# Designing a minibinder against a thioesterase domain-containing protein

Target, a thioesterase domain-containing protein: MSSAAQRQNYTFFHSLRVRWAEVDPQGIVFNGNYLTYLDVATTEYYRQLGMSYPADLLRGGGDLFAVKSTLEYRAPAHFDDWLDIGTRVARLGRSSLVFELGIWRDEQLLTVGELVYVYADANERQSQPLPDWLREKIRAFERQSPVESGTHAE

Starting binder: VLRETFYHLTVPASEYDPDDPDDPPLVLAREIARLEKSGEARYEDGVLITADGERFDELEPVPFADASGRRHLQFLFIARERLDDDDDQ

Modelled complex:
């Protein structure tokens, strides 16, 4: 069972109500709206770190760019559901940051997500190391430490 | 279980003209050329094929203004997989 499916792995949850505009005629959330839910949750995650998003990233000379997103839809969300979206940083590379997310209705897991971001200079499209302050904030925030990659013998 | 994977090409405002409706196809062609030159992917008839052989279908580009007001042009490519095919056949 993937780590993203384990509710206890998450320090942070953002909750929202499914609205009429987000569902099809059968009252089931359109799959395209899940990307928006994940984007909202990651933005709130940055706020919980005490980060001024995106200003603090831009001062470092870069920004986070999405590269790849994966969603696994295990059960549908419906109009008027109250969704809890667990969000955590599962992996930190030199320039990359990988979120894991889980979407619950009460105790039922509905969706698992993974978002891959790269910190890069917007003008030259060249990846840059994640800012040290960002790594430190994430390490301090997460109950389950992110897996970190590097060349240093640890 | 349905899995959807999105490959993202996000182009910031400094690299396209949001007021020119003909610019997005030109921008996409430039991005594809860059990916092919680097060996990261190739593009064939609306399909992006990554170096590891994964195939992603092109979706309509989405202009996007983030909460700070920064404008982006996002090209998305999608792969869909039904995991229920693992029913112990």
């Amino acid at each position: 069972m993937s780590s993203a499916a384990q509710r206890q792995n998450y320090t942070f949850f953002h909750s929202l109500r499914v609205r009429w505009a987000e569902v099809d005629p059968q009252g089931i959330v359109f799959n395209g709206n899940y990307l928006t839910y994940l984007d909202v949750a990651t933005t709130e995650y940055y706020r919980q770190l005490g980060m001024s998003y995106p200003a603090d990233l831009l001062r470092g000379g870069g920004d986070l760019f999405a590269v790849k997103s994966t969603l696994e839809y295990r059960a549908p969300a419906h109009f008027d559901d109250w969704l809890d979206i667990g969000t955590r940083v599962a992996r930190l590379g030199r320039s990359s940051l990988v979120f894991e997310l889980g979407i619950w209705r009460d105790e039922q897991l509905l969706t698992v997500g993974e978002l891959v971001y790269v910190y890069a200079d917007a003008n030259e499209r060249q990846s840059q190391p994640l800012p040290d302050w960002l790594r430190e904030k994430i390490r301090a925030f997460e109950r389950q430490s992110p897996v970190e990659s590097g060349t240093h013998a640890e | 279980v349905l899995r959807e994977t999105f490959y993202h090409l996000t182009v910031p405002a400094s690299e396209y003209d949001p007021d020119d409706p003909d610019d997005p196809p030109l921008v996409l062609a430039r991005e594809i050329a860059r990916l092919e030159k680097s060996g990261e992917a190739r593009y064939e008839d609306g399909v992006l094929i990554t170096a590891d052989g994964e195939r992603f279908d092109e979706l309509e580009p989405v202009p996007f203004a983030d909460a700070s007001g920064r404008r982006h042009l996002q090209f998305l490519f999608i792969a869909r997989e039904r995991l229920d095919d693992d029913d112990d056949q």

All structures and binding effects described here are predicted by computation, not measured in a laboratory.

## Glu4→His and His8→Phe

On the binder's first strand, Glu4 hydrogen-bonds to target Tyr73 and His8 to target Ser69. What happens with Glu4→His and His8→Phe?

The pair is computed to be neutral, so the starting binder remains the current lead. Both hydrogen bonds disappear, while the packing and the backbone pairing with target Leu71 and Val67 survive. Those side-chain bonds seem replaceable.

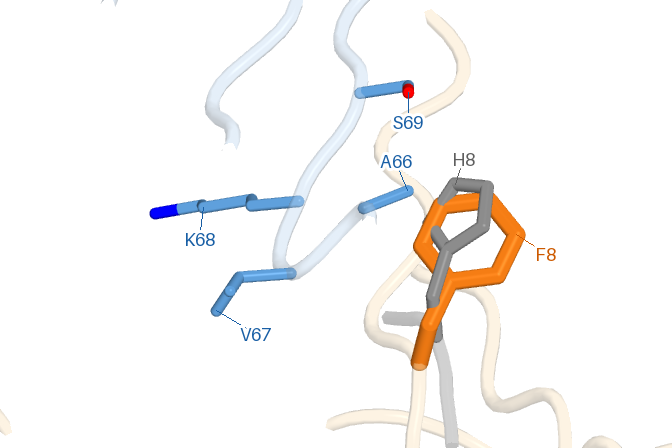
His8→Phe, with the old side chain in gray, the new in orange, and target Ala66, Val67, Lys68 and Ser69 in blue. Here and below, any dashes link polar atoms that lie close in one sampled model; a bond that most other predictions lack is treated as absent in the text.

## Thr5→Glu, His8→Asn and Phe64→Ile

Binder Thr5 rests against target Lys68, His8 lies along target Ala66 to Ser69, and fourth-strand Phe64 has no lasting contact. How do Thr5→Glu, His8→Asn and Phe64→Ile fare?

This design is computed to be unfavorable and is dropped. Glu5 forms a salt bridge with Lys68, but Asn8 loses Lys68 and Ser69. Asparagine may be too short, though its effect is not isolated.

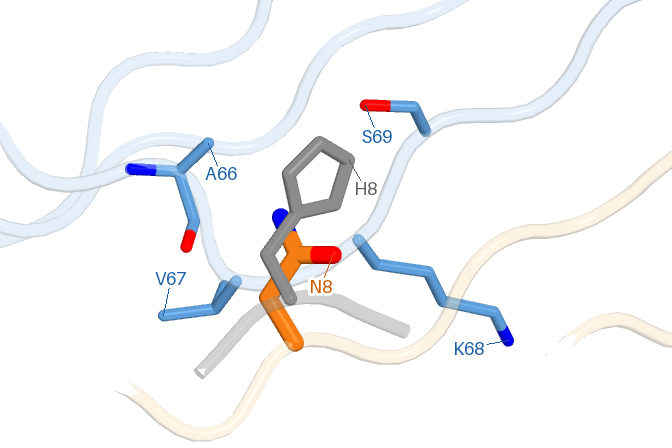
His8→Asn beside target Ala66 to Ser69.

## Thr5→Ser and Tyr7→Met

While binder Thr5 leans on target Lys68, Tyr7 only grazes target Val67. Do Thr5→Ser and Tyr7→Met matter?

Their effect is computed to be neutral, and neither is kept. Ser5 hydrogen-bonds to target Thr70 and Met7 takes over the Lys68 contact, apparently an even trade.

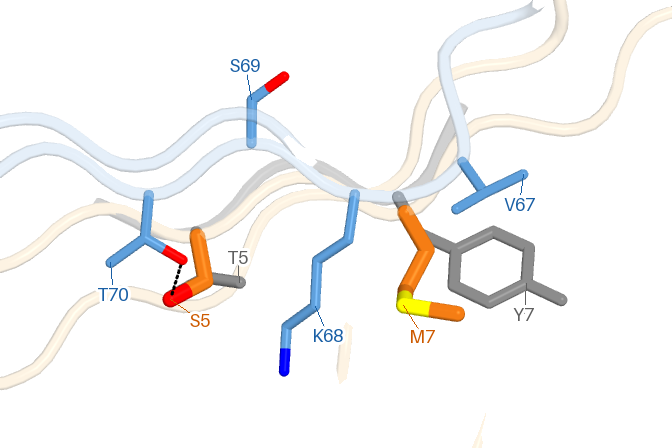
Thr5→Ser and Tyr7→Met with target Val67 to Thr70.

## Glu4→Tyr, Thr5→Lys, Glu54→Asp and Phe64→His

Binder Glu4 bonds to target Tyr73, Thr5 touches target Lys68, fourth-strand Glu54 forms a salt bridge with that lysine, and Phe64 has no regular partner. What follows from Glu4→Tyr, Thr5→Lys, Glu54→Asp and Phe64→His?

The combination is computed to be strongly unfavorable, and the current lead stands. Tyr4 reaches target Asn31, but the shorter Asp54 loses the bridge and Lys5 only skims the target strand. Stripping Lys68 of its partners is a plausible cause.

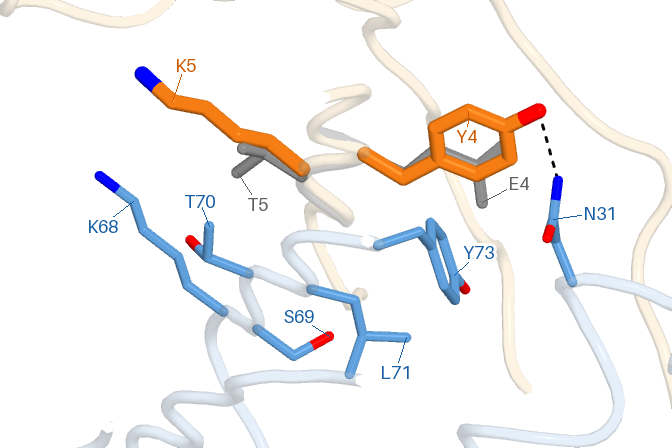
Glu4→Tyr and Thr5→Lys near target Asn31, Lys68, Thr70 and Tyr73.

## Glu4→Asp and Phe6→Tyr

Binder Glu4 hydrogen-bonds to target Tyr73, and Phe6 nestles against target Leu35, Ser69 and Leu71. What do a shorter acid, Glu4→Asp, and an added hydroxyl, Phe6→Tyr, do?

Together they are computed to be neutral and are not adopted. Asp4 preserves the hydrogen bond, and Tyr6 loses Leu71 but still covers Leu35 and Ser69. The chemistry probably remains similar enough.

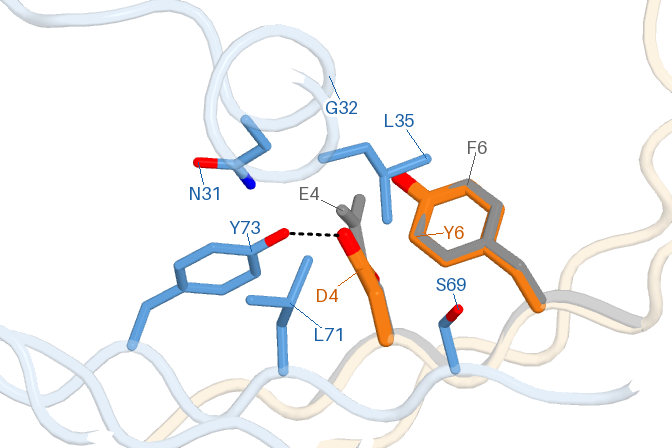
Phe6→Tyr and Glu4→Asp with target Leu35, Ser69, Leu71 and Tyr73.

## Val1→Ile, Glu4→Met and Glu31→Gln

Binder Val1 touches target Arg74, Glu4 bonds to target Tyr73, and Glu31, on the first helix, pairs with target Arg125. Where do Val1→Ile, Glu4→Met and Glu31→Gln take us?

They give a design computed to be unfavorable, which is discarded. Ile1 keeps its contact, and Met4 lies against target Asn31 and Tyr73 without the side-chain hydrogen bond. Since His4 also lacked that bond in a neutral design, the salt bridge lost with uncharged Gln31 is the likelier cost.

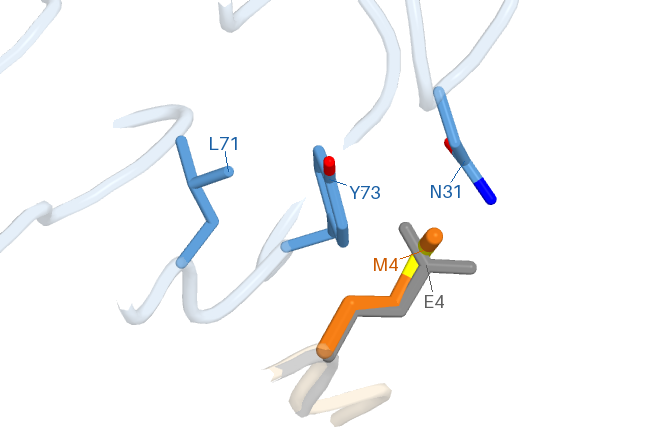
Glu4→Met among target Asn31, Leu71 and Tyr73.

## His8→Gln and Phe64→Ile

Binder His8 spans target Ala66 to Ser69, while Phe64 makes no stable contact. What should we expect from His8→Gln with Phe64→Ile?

The result is computed to be neutral, leaving the current lead in place. One carbon longer than asparagine, glutamine retains the hydrogen bond to Ser69. As phenylalanine also touched Ser69, reaching that residue may matter more than how it is engaged.

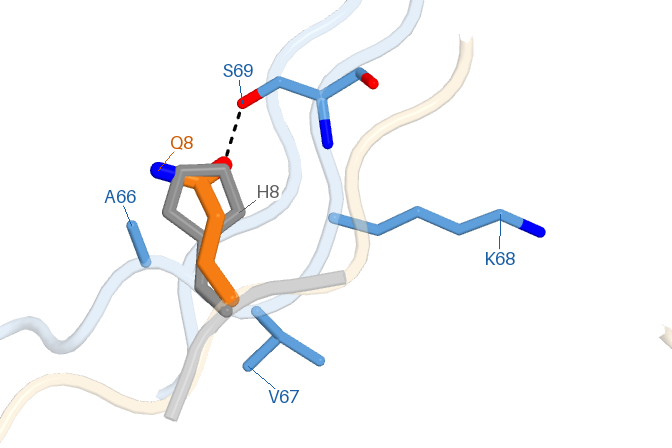
His8→Gln alongside target Ala66 to Ser69.

## Val1→Ile, Glu4→Val, Phe6→Met and Glu31→Tyr

Binder Val1, Glu4 and Glu31 meet target Arg74, Tyr73 and Arg125 respectively, and Phe6 covers target Leu35, Ser69 and Leu71. How does the interface respond to Val1→Ile, Glu4→Val, Phe6→Met and Glu31→Tyr?

These replacements are computed to be unfavorable, and none is retained. Met6 keeps the backbone bond but none of the ring's packing. The Glu31 salt bridge vanishes, as does the one from binder Glu54 to target Lys68. Any of these losses could contribute.

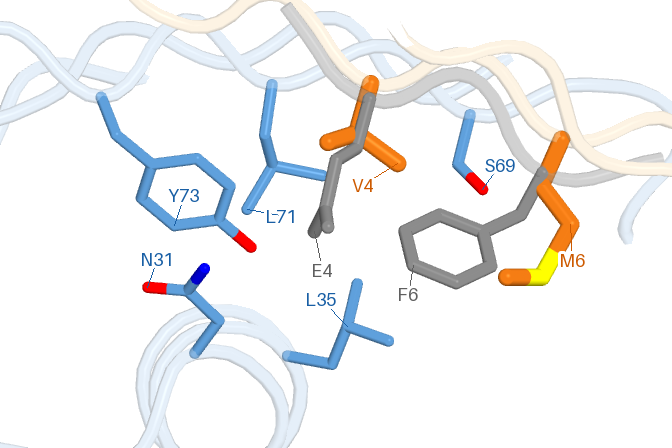
Glu4→Val and Phe6→Met with target Leu35, Ser69, Leu71 and Tyr73.

## Thr5→Trp and Glu15→Asp

Binder Thr5 sits against target Lys68, and Glu15, in a binder loop, forms a salt bridge with target Arg125. What comes of Thr5→Trp and Glu15→Asp?

Computed to be strongly unfavorable, the pair is set aside. Asp15 loses Arg125, Trp5 settles on target Thr70, and binder Glu54 again parts from Lys68. The bulky ring may disturb the lysine's surroundings, although the shortened acid could share the blame.

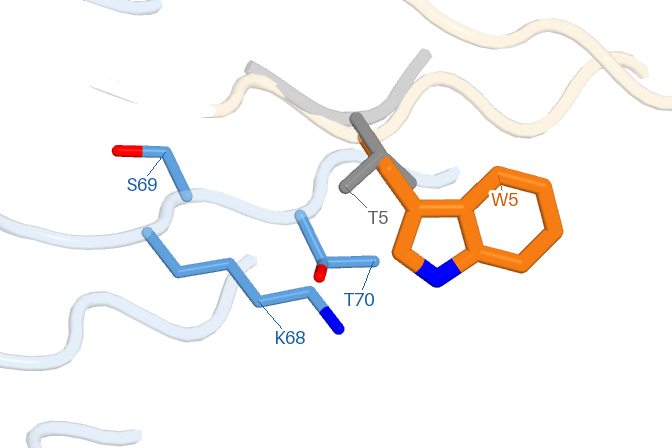
Thr5→Trp beside target Lys68, Ser69 and Thr70.

## Arg3→His, Phe6→Asp and Pro12→Asn

Binder Arg3 forms a salt bridge with target Glu72, Phe6 covers target Leu35 and Leu71, and loop residue Pro12 brushes target Ala122. What about Arg3→His, Phe6→Asp and Pro12→Asn?

The design is computed to be strongly unfavorable and goes no further. No reliable bound arrangement emerges, so new contacts cannot be read. Placing a charge against leucines is probably costly, as removing the arginine may be.

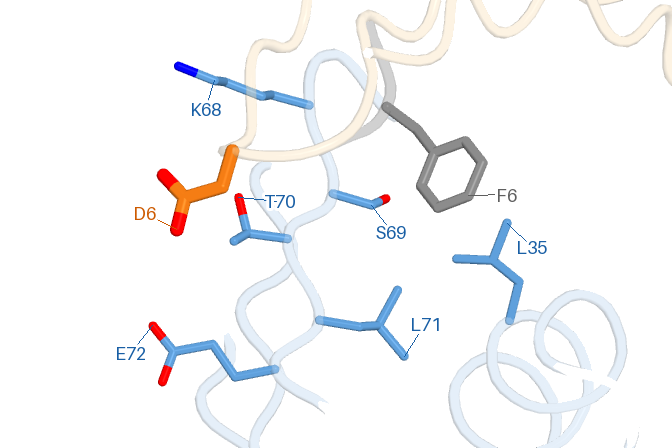
Phe6→Asp, overlaid on the current lead's pose, near target Leu35, Ser69 and Leu71.

## Leu2→Met, Arg30→Ser and Ser68→Ala

Binder Leu2 lies against target Tyr73, helical Arg30 sits near the likewise positive target Arg125, and loop residue Ser68 grazes target Pro54. Do Leu2→Met, Arg30→Ser and Ser68→Ala shift the balance?

The net change is computed to be neutral, so the current lead stays. Met2 reproduces leucine's packing and backbone bond. Ser30 removes a possible repulsion with no evident benefit, suggesting it was minor.

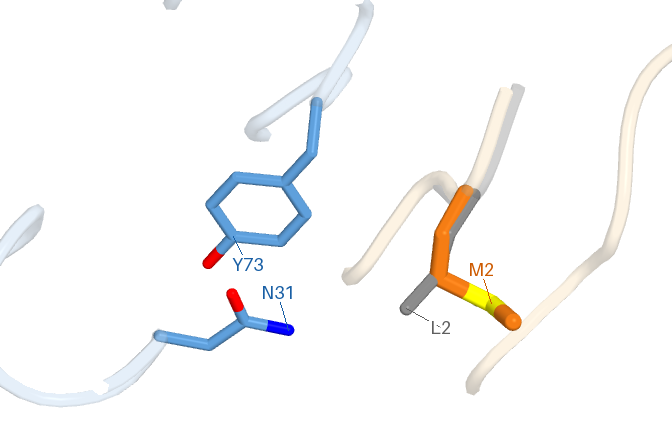
Leu2→Met with target Asn31 and Tyr73.

## His8→Tyr and Ala13→Pro

Binder His8 runs along target Ala66 to Ser69, hydrogen-bonding to the serine, while loop residue Ala13 has no lasting contact. What is the effect of His8→Tyr and Ala13→Pro?

This design is computed to be favorable and becomes the current lead. Tyr8 preserves histidine's contacts with a larger ring. Binder Pro12 now meets target Arg125, and binder Phe64 and His72 meet target Phe65. Tyrosine may fill the site better and proline may stiffen the loop, but their shares cannot be separated.

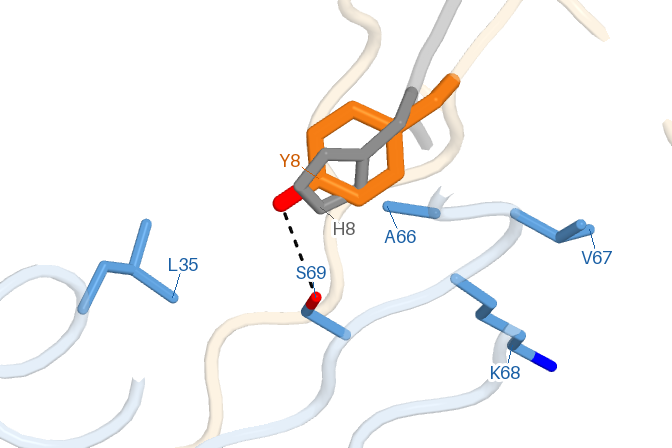
His8→Tyr with target Leu35 and Ala66 to Ser69.

## Thr50→Leu, Ala67→Ser and Asp87→Ala

In a binder loop, Ala67 touches target Pro54 and Leu58, and its backbone bonds to target Asp63. Binder Thr50, on the third strand, and loop residue Asp87 lack regular target contacts. How do Thr50→Leu, Ala67→Ser and Asp87→Ala compare?

As a group they are computed to be favorable, and all three join the current lead. Ser67 keeps alanine's contacts and adds a hydrogen bond to Asp63. A small hydroxyl suits a neighboring carboxylate, making this the most visible explanation, though an unproven one.

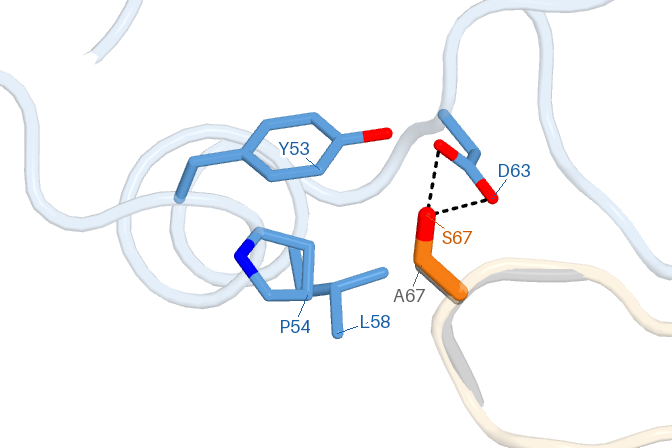
Ala67→Ser among target Tyr53, Pro54, Leu58 and Asp63.

## Leu2→Phe, Glu4→Arg, Thr5→Lys and Phe6→Tyr

Binder Leu2 and Glu4 contact target Tyr73, Thr5 contacts target Lys68, and Phe6 covers target Leu35 and Leu71. What if the strand receives Leu2→Phe, Glu4→Arg, Thr5→Lys and Phe6→Tyr?

The outcome is computed to be strongly unfavorable, and the design is rejected. The binder cannot be placed on the target with confidence. Tyr6 was tolerated earlier, so suspicion falls on added positive charge beside a target strand bearing Lys68 and Arg74, or on the bulk of Phe2.

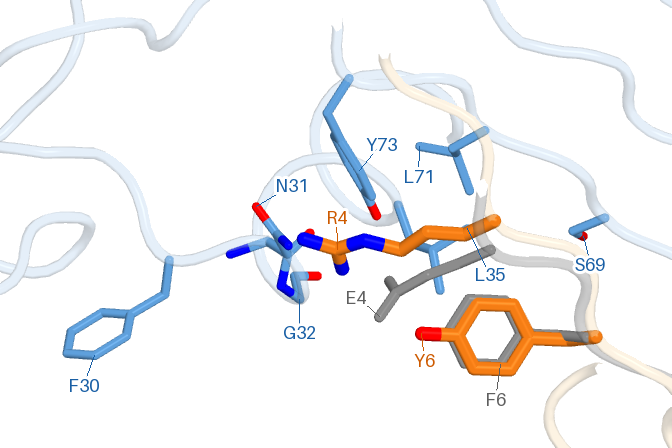
Phe6→Tyr and Glu4→Arg, overlaid on the current lead's pose, near target Asn31, Leu35, Leu71 and Tyr73.

## Tyr7→Phe, Leu26→Gly and Lys37→Ala

Binder Tyr7 brushes target Val67, while Leu26 and Lys37 on the binder's helix make no sustained target contact. Do Tyr7→Phe, Leu26→Gly and Lys37→Ala make a difference?

They are computed to be neutral and are left out. Phe7 touches Val67 just as lightly and the helix positions remain uninvolved, which probably explains the unchanged prediction.

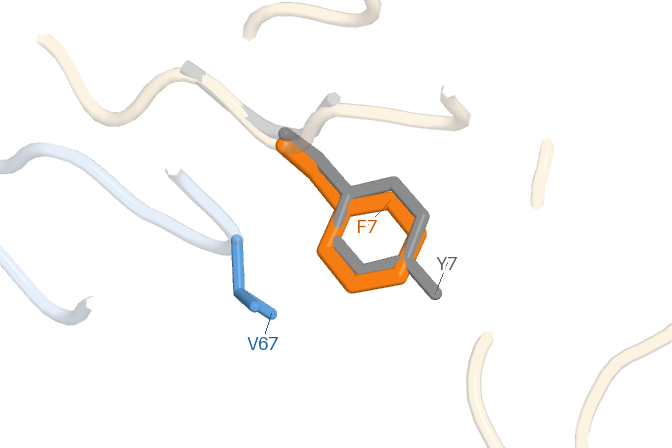
Tyr7→Phe next to target Val67.

## Leu2→Ala, Tyr8→His and Arg34→Gln

Binder Leu2 rests on target Tyr73, Tyr8 covers target Ala66 to Ser69, and helical Arg34 touches target Arg125 despite their like charges. What do Leu2→Ala, Tyr8→His and Arg34→Gln bring?

The current lead holds, because this design is computed to be unfavorable. Ala2 and His8 keep their hydrogen bonds but lose packing against Tyr73 and Ser69 respectively, and Gln34 hardly reaches Arg125. Thinner packing is the likely cause, consistent with the earlier gain that included Tyr8.

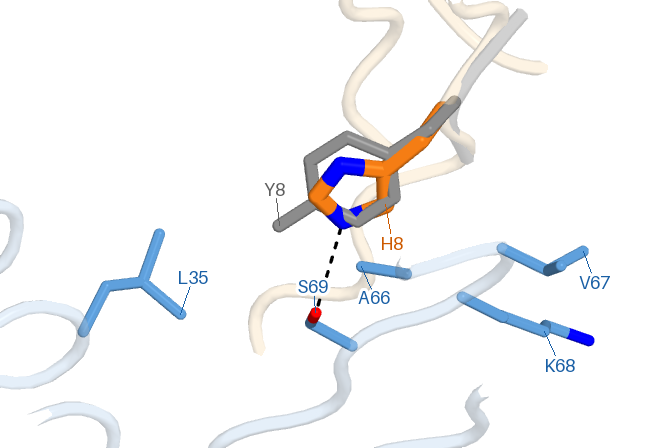
Tyr8→His with target Leu35 and Ala66 to Ser69.

## Tyr7→Phe, Leu59→Val, Glu60→Gln and His72→Arg

Binder His72, on the fifth strand, lies against target Phe65 and Ala122. Binder Tyr7 grazes target Val67, and the binder's fourth-strand Leu59 and Glu60 have no stable target partners. How do Tyr7→Phe, Leu59→Val, Glu60→Gln and His72→Arg turn out?

The set is computed to be favorable and enters the current lead. Arg72 hydrogen-bonds to the backbone of Ala122, and binder Pro13 meets target Asn123. Meanwhile, binder Glu15 loses its bridge to target Arg125, and the packing on Phe65 disappears. A better hold on the target loop may outweigh those losses, but the contacts do not settle it.

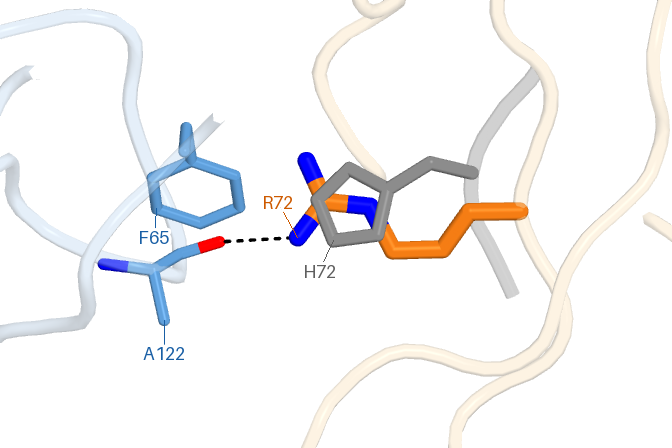
His72→Arg with target Phe65 and Ala122.

## The resulting binder

This last design is the best overall, computed to be far more favorable than the start. It carries Tyr7→Phe, His8→Tyr, Ala13→Pro, Thr50→Leu, Leu59→Val, Glu60→Gln, Ala67→Ser, His72→Arg and Asp87→Ala.

Final sequence: VLRETFFYLTVPPSEYDPDDPDDPPLVLAREIARLEKSGEARYEDGVLILADGERFDEVQPVPFADSSGRRRLQFLFIARERLDDDADQ

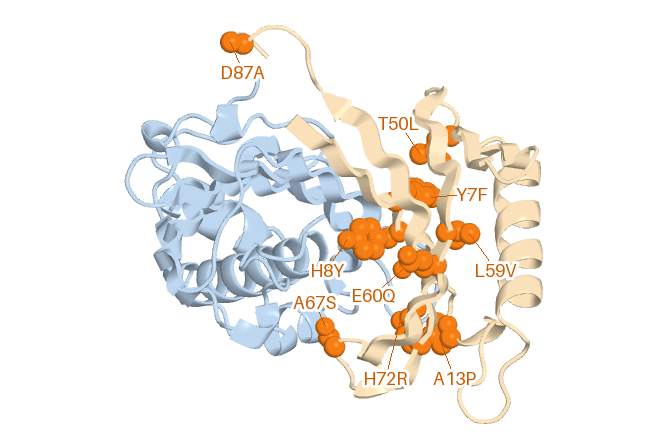
The whole complex, with the target pale blue, the binder pale orange, and side chains that differ from the start as orange spheres.

## What does this target want from a binder?

The predictions favor a binder strand whose positions 2, 4, 6 and 8 pair through the backbone with target Tyr73, Leu71, Ser69 and Val67. Because replacements came in groups, side-chain preferences are inferred: leucine or methionine at 2, an acid or histidine at 4, a small hydroxyl-bearing residue at 5, and aromatic rings at 6 and 8, preferably tyrosine at 8. Position 7 appears permissive.

Around that strand, the favored designs keep salt bridges from binder Arg3, Glu31 and Glu54 to target Glu72, Arg125 and Lys68 respectively. The best also has proline at 13 and hydrogen-bond donors at 67 and 72, facing target Asp63 and the Ala122 backbone.

The predictions disfavor designs that remove the ring at binder position 6, put charge or bulk at 5, shrink 2 to alanine or 8 to asparagine, or break the salt bridges made by Glu31 and Glu54.